Researcher: The target is a TRASH domain-containing protein from unclassified Desulfobacteraceae, possibly just one domain of it: MIFLKLLFFGTAFFFGYRIVKPWLSKHISIHISNGNKEEIEDVMVKDPCCETYFPKRDGVYAHIRGQDFYFCSKECRDKYLETLK

The starting binder is an antibody Fv: VH: EVQLVESGGALVQPGRSLRLSCAASGFTFSDNAMHWVRQAPGKGLEWVSGIKRSGRPIGYADSVKGRFTISRDNAKNSLYLQVNSLRAEDTALYYCVKDGPVPAGDYTIEGSMDYWGQGTLVTVSS VL: DIVMTQFPLSLPVTPGEPASISCRSSQSLSYSSALTYLDWYLQKPGQSPQLLIYLVSNRASGVPDRFSGSGSGTDFTLKISRVEAEDVGVYYCMQHFSEETFGQGTRLEIK

Where does it sit?

Modeller: The heavy chain covers the target's R57 and D58 and runs along the strand from V60 to I64. The light chain lies against the helix carrying K74, R77, D78, L81 and E82. Numbering is sequential along each chain, and residues without a chain label are the target's. All structures and binding outcomes here are computed, not measured. Each mutant is compared with the template, the best design so far.

Researcher: What about light-chain L to F at position 35, where the leucine in CDR-L1 rests on D78 and L81?

Modeller: It is predicted to be harmless, but no improvement, so the template stays. Phenylalanine touches only L81, which apparently accepts either hydrophobic partner. Elsewhere, heavy-chain D106 loses its bonds to R65.

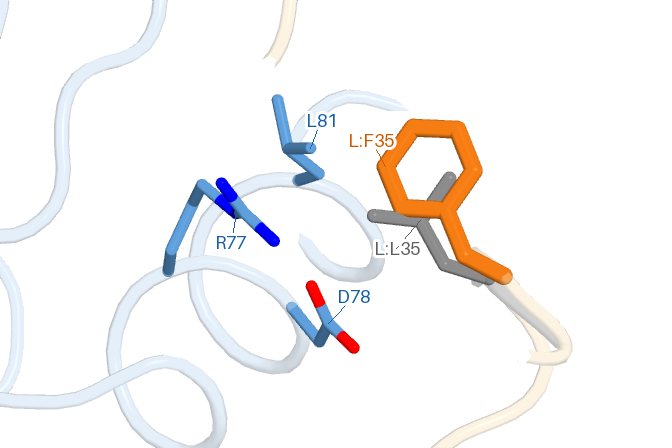
Light-chain L to F at position 35 near R77, D78 and L81, with the old side chain gray, the new one orange and target residues blue. Dashes in these pictures mark polar contacts in a single prediction; the discussion ignores those that don't recur across predictions.

Researcher: Light-chain Y37 lies against K74 and D78 and hydrogen-bonds to R77 and D78. What does Y to Q at position 37 do?

Modeller: That mutant ranks lower. Glutamine makes no lasting contact, and the antibody sits differently. It probably lacks the reach and flat surface of tyrosine.

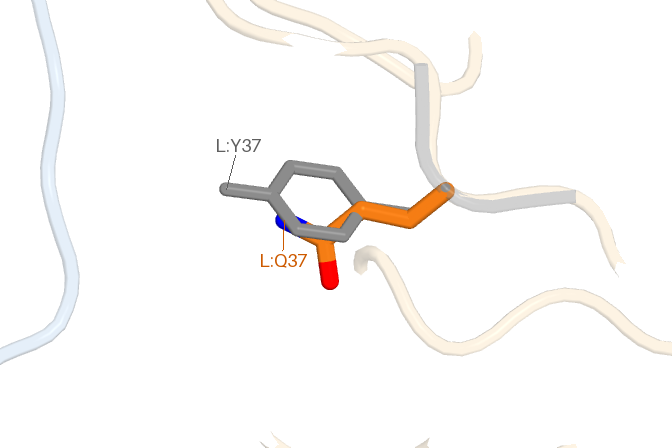
Light-chain Y to Q at position 37, with the template overlaid on the mutant's pose.

Researcher: And light-chain A to G at position 34? The alanine touches L81, and its backbone bonds to E82.

Modeller: It is predicted to be very harmful. No reliable pose emerges, so contacts cannot explain it, but glycine removes a hydrophobic methyl group and may loosen CDR-L1.

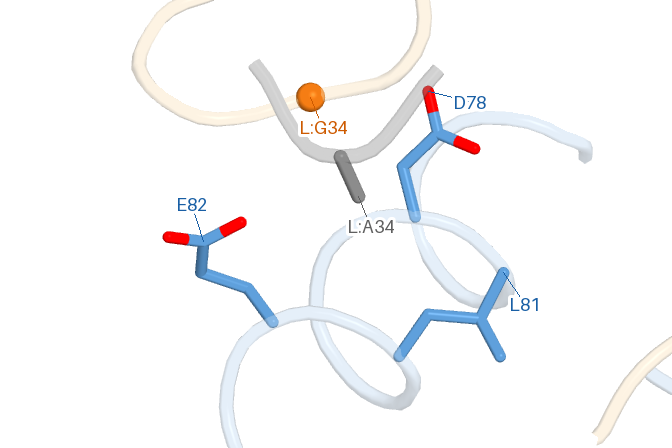
Light-chain A to G at position 34, overlaid on the template's pose near D78, L81 and E82.

Researcher: In CDR-H3, heavy-chain T108 pairs its backbone with that of H63. How does T to P at position 108 fare?

Modeller: It ranks lower. Proline leans on Y61 and the H63 bond disappears, as do heavy-chain bonds to G59 and R65. With no backbone NH, proline is probably ill suited to pairing with a strand.

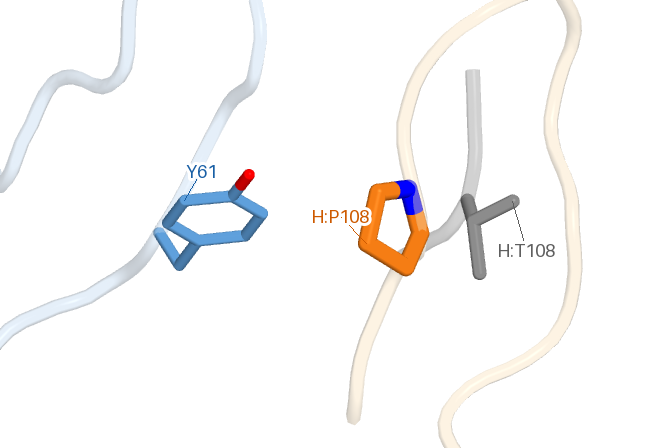
Heavy-chain T to P at position 108 beside Y61, with the template overlaid on the mutant's pose.

Researcher: Take light-chain S to G at position 32 with S to D at position 33. The first serine touches D78 and bonds to its backbone; the second grazes E82.

Modeller: The pair ranks much lower, with no dependable pose. Glycine may slacken the loop, and aspartate adds negative charge near an acidic patch, but their effects cannot be separated.

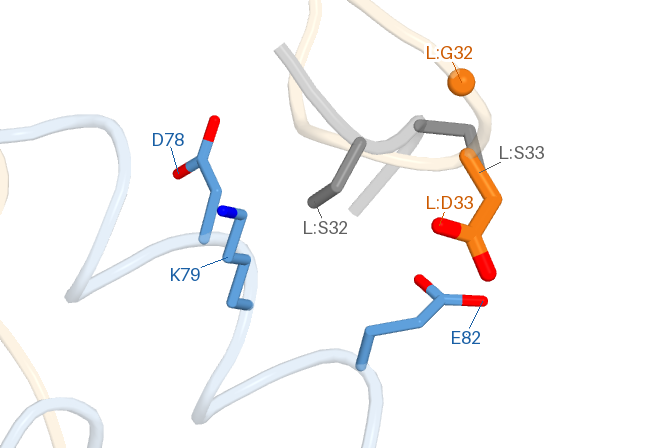
Light-chain S to G at position 32 and S to D at position 33, overlaid on the template's pose near D78, K79 and E82.

Researcher: Suppose light-chain S to D at position 33 accompanies heavy-chain R to K at position 53. That CDR-H2 arginine lies on R57 and bonds to the backbone of R57 and G59.

Modeller: This is predicted to be harmful. Lysine only brushes R57, Y61 and Y70, perhaps missing arginine's broad array of hydrogen-bond donors. The aspartate's backbone bonds to K85, but its charge sits close to E82. Either mutation could be responsible.

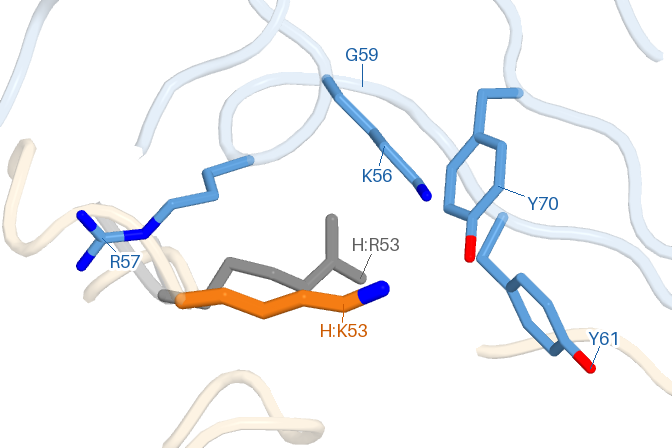
Heavy-chain R to K at position 53, near R57, G59, Y61 and Y70.

Researcher: Heavy-chain D106 has a salt bridge and a backbone bond with R65. What about D to L at position 106?

Modeller: The mutant ranks lower and its placement is uncertain. The salt bridge alone is an unlikely explanation, since the light-chain F35 mutant loses it harmlessly. Leucine may disturb the loop's shape.

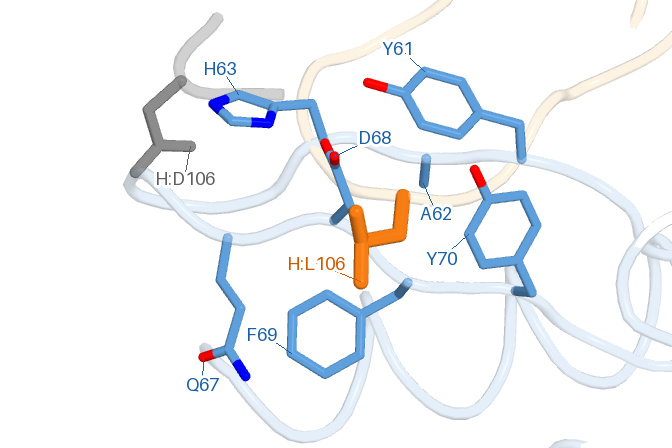
Heavy-chain D to L at position 106, overlaid on the template's pose near Y61, A62 and H63.

Researcher: How about light-chain S to G at position 32 with Y to F at position 37? Both original residues hydrogen-bond to D78, and the tyrosine also to R77.

Modeller: Together they rank lower. Phenylalanine touches R77 and D78 without bonding, and glycine just skims E82. The pose shifts, taking light-chain Y31 from K74 and E75 to K79. The two lost hydroxyls may help keep the loop aligned on the helix.

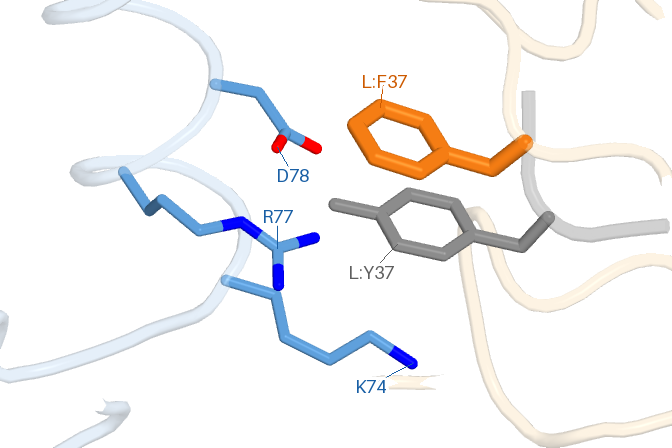
Light-chain Y to F at position 37, near K74, R77 and D78.

Researcher: Heavy-chain E110 lies on V60 and Y61, bonds to the Y61 backbone and uses its own backbone to bond to R77. What happens with E to S at position 110?

Modeller: It is predicted to be helpful and becomes the template. Serine retains those bonds, adds backbone pairing with Y61 and gains another bond to R77. A small polar residue probably fits more snugly between strand and helix. The gain comes even though heavy-chain D106 lets go of R65 and heavy-chain R53 of G59.

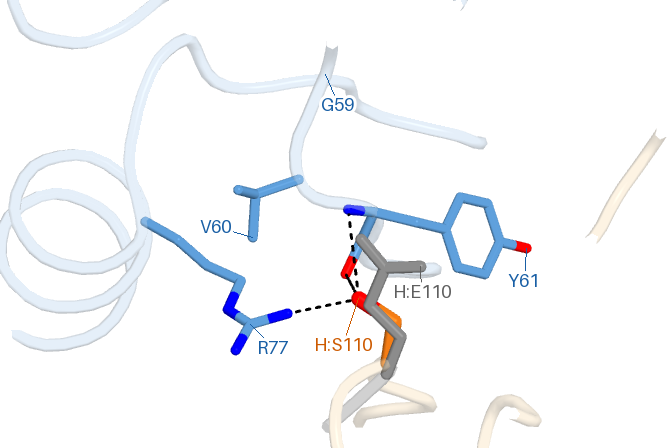
Heavy-chain E to S at position 110, among G59, V60, Y61 and R77.

Researcher: What of heavy-chain K to E at position 52 with D to T at position 106? The lysine rests on D58, while the aspartate now hardly reaches H63 and R65.

Modeller: This mutant ranks far lower and has no trustworthy pose. Reversing the charge beside D58 plausibly causes repulsion, though the threonine may contribute.

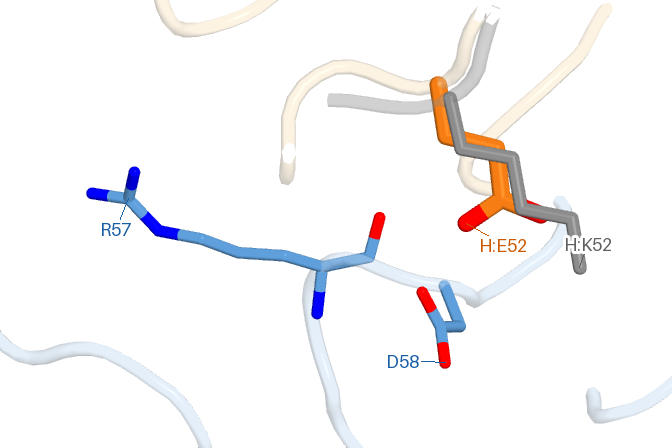
Heavy-chain K to E at position 52, overlaid on the template's pose near R57 and D58.

Researcher: Light-chain Y31 spreads across K74, E75 and D78. And with Y to S at position 31?

Modeller: The mutation is predicted to be strongly harmful. Serine makes a hydrogen bond to D78 but gives up the packing. Even charged side chains have nonpolar stems, and these seem to favor a broad ring over them.

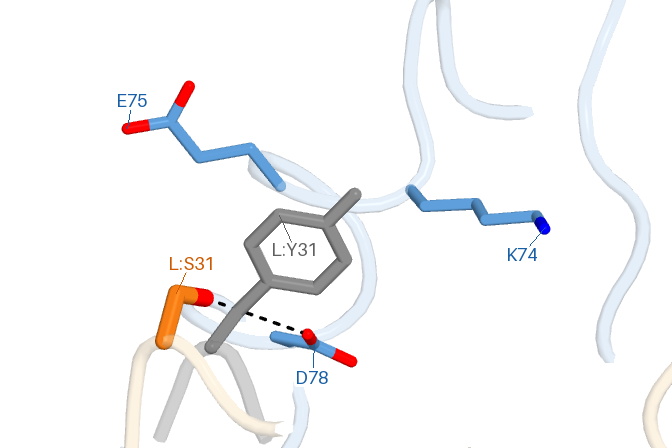
Light-chain Y to S at position 31, facing K74, E75 and D78.

Researcher: Consider light-chain Y to F at position 31, on that same patch, with heavy-chain P to V at position 101, where proline touches Y61.

Modeller: The pair ranks higher, and both enter the template. Valine still meets Y61, and phenylalanine covers the same patch, so the tyrosine hydroxyl looks dispensable here. The contacts do not explain the gain or show which mutation supplies it.

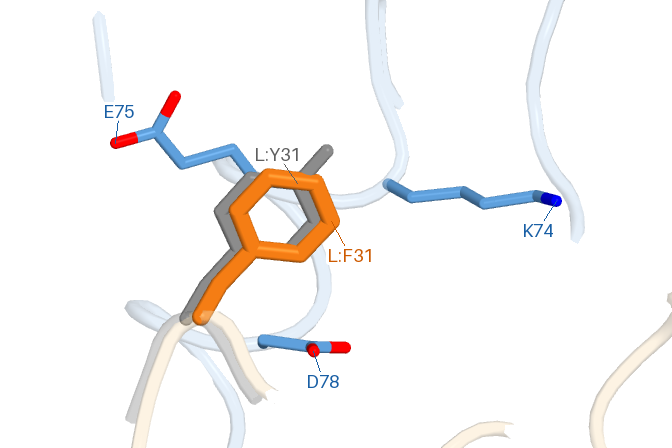
Light-chain Y to F at position 31, facing K74, E75 and D78.

Researcher: Neither heavy-chain A33 in CDR-H1 nor light-chain E99 in CDR-L3 makes a stable contact. What about A to F at position 33 with E to P at position 99?

Modeller: They are predicted to be helpful, and the template takes both. Phenylalanine reaches D58, and heavy-chain R53 gains bonds to the R57 and G59 backbone, although light-chain A34 loses its E82 bond. The ring may fill a gap, while the proline, still off the target, may stiffen its loop. Neither is tested alone.

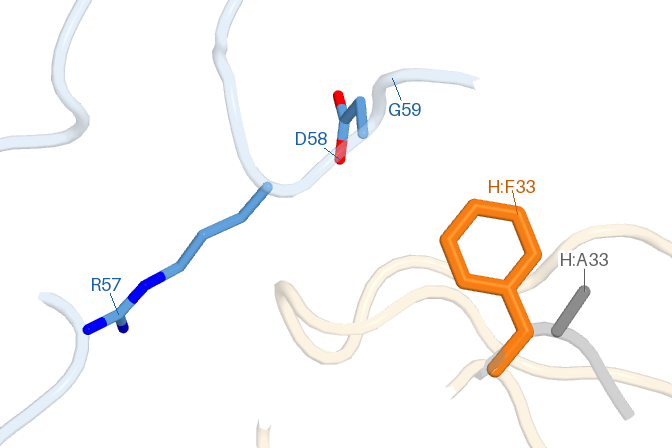
Heavy-chain A to F at position 33, near R57, D58 and G59.

Researcher: What follows from light-chain S to T at position 32 with A to V at position 34? Serine bonds to the D78 backbone and touches D78 and E82; alanine touches D78 and L81.

Modeller: The mutant ranks about level, leaving the template unchanged. Threonine lies against D78, K79 and E82, and valine against L81 and E82. Added packing may offset the lost D78 bond and another between light-chain S33 and E82.

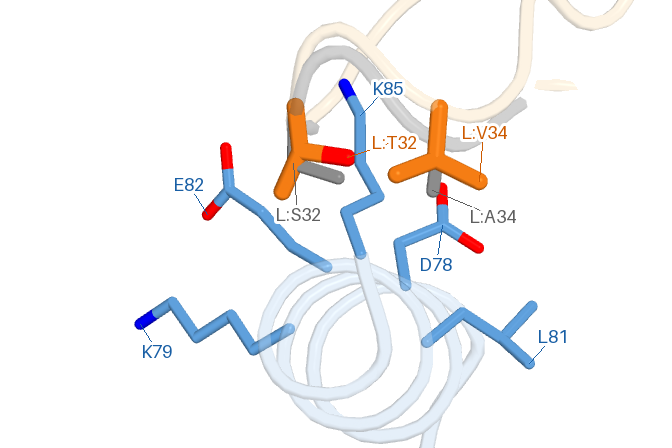
Light-chain S to T at position 32 and A to V at position 34, near D78, K79, L81 and E82.

Researcher: And heavy-chain F to Y at position 33 with light-chain F to S at position 31? The first ring rests on D58, the second on K74, E75 and D78.

Modeller: That combination ranks lower. Tyrosine bonds to the D58 and G59 backbone, and serine again trades packing for a D78 bond. Serine is the likelier cause, given its earlier result alone, so the tyrosine's value stays unclear.

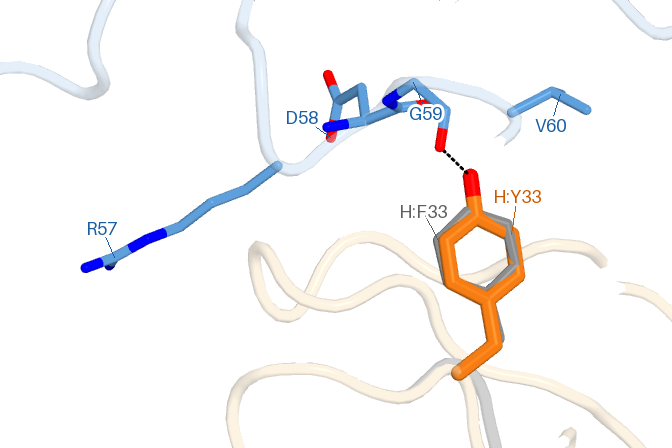
Heavy-chain F to Y at position 33, near R57, D58, G59 and V60.

Researcher: What if heavy-chain F to I at position 33, against D58, joins light-chain Y to F at position 37, where tyrosine bonds to R77 and D78?

Modeller: The pair is predicted to be very harmful, and no convincing pose is found. Losing the ring, the hydroxyl or both could account for it.

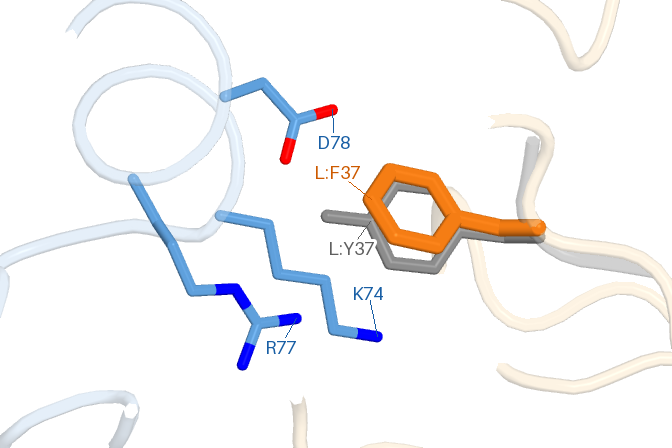
Light-chain Y to F at position 37, overlaid on the template's pose near K74, R77 and D78.

Researcher: Heavy-chain S54 touches R57 and bonds to D58, while light-chain S32 bonds to the D78 backbone. How does S to Q at position 54 do with S to P at position 32?

Modeller: It ranks far lower, without a settled pose. Glutamine may be too long for its place, or proline may distort CDR-L1.

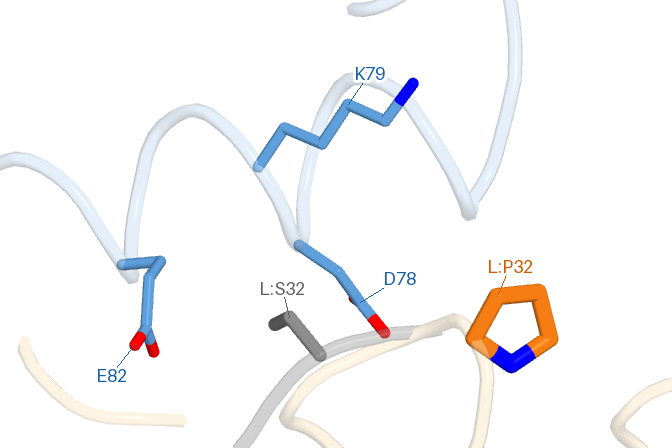
Light-chain S to P at position 32, overlaid on the template's pose near D78, K79 and E82.

Researcher: Take light-chain L to M at position 35 with Y to F at position 37. Leucine touches D78 and L81; tyrosine touches K74 and bonds to R77 and D78.

Modeller: This ranks much lower, and the template stays. Methionine makes only a backbone bond to D78. Phenylalanine lies on K74 and D78 without hydrogen bonds, and light-chain E100 gains a salt bridge with K74. Every mutant with this phenylalanine ranks lower, suggesting the hydroxyl matters, though each carries another mutation.

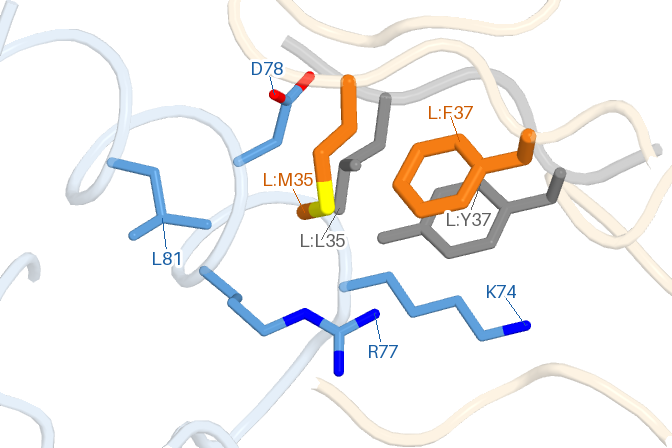
Light-chain L to M at position 35 and Y to F at position 37, near K74, R77, D78 and L81.

Researcher: Which design is best overall?

Modeller: The one with heavy-chain F33, V101 and S110 and light-chain F31 and P99. It ranks far higher than the start, with a confidently predicted interface: VH: EVQLVESGGALVQPGRSLRLSCAASGFTFSDNFMHWVRQAPGKGLEWVSGIKRSGRPIGYADSVKGRFTISRDNAKNSLYLQVNSLRAEDTALYYCVKDGVVPAGDYTISGSMDYWGQGTLVTVSS VL: DIVMTQFPLSLPVTPGEPASISCRSSQSLSFSSALTYLDWYLQKPGQSPQLLIYLVSNRASGVPDRFSGSGSGTDFTLKISRVEAEDVGVYYCMQHFSPETFGQGTRLEIK

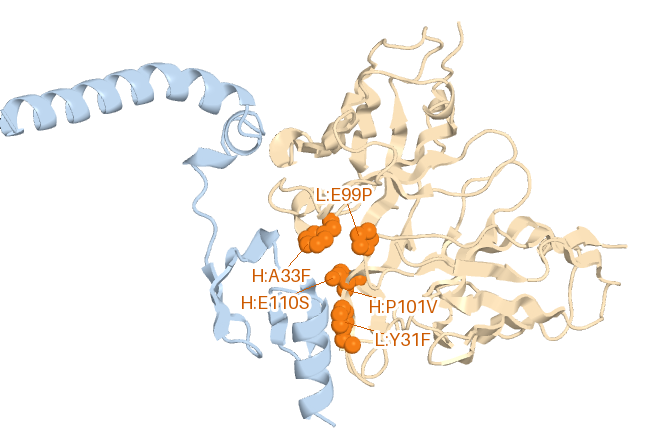
The final complex, with the target pale blue, the binder pale orange and side chains that differ from the start as orange spheres.

Researcher: What does this target want from a binder?

Modeller: On the helix, the predictions favor an aromatic ring at light-chain position 31 over K74, E75 and D78, tyrosine at light-chain 37 bonding to R77 and D78, and hydrophobic side chains at light-chain 34 and 35 against L81.

Along the strand, they favor backbone pairing from heavy-chain 108 and a small polar serine at heavy-chain 110, linking Y61 with R77. Heavy-chain V101, Y107 and I109 supply packing, though the last two are never varied. Around R57 and D58, the preferred arrangement is heavy-chain K52, R53, S54 and R56 with a ring at heavy-chain 33, though support comes only from contacts and paired mutations.

The predictions argue against glycine in CDR-L1, proline in the strand-pairing segment, leucine at heavy-chain 106 and trading a well-packed ring for a single hydrogen bond. More tentatively, they also disfavor new acidic residues beside D58 or E82.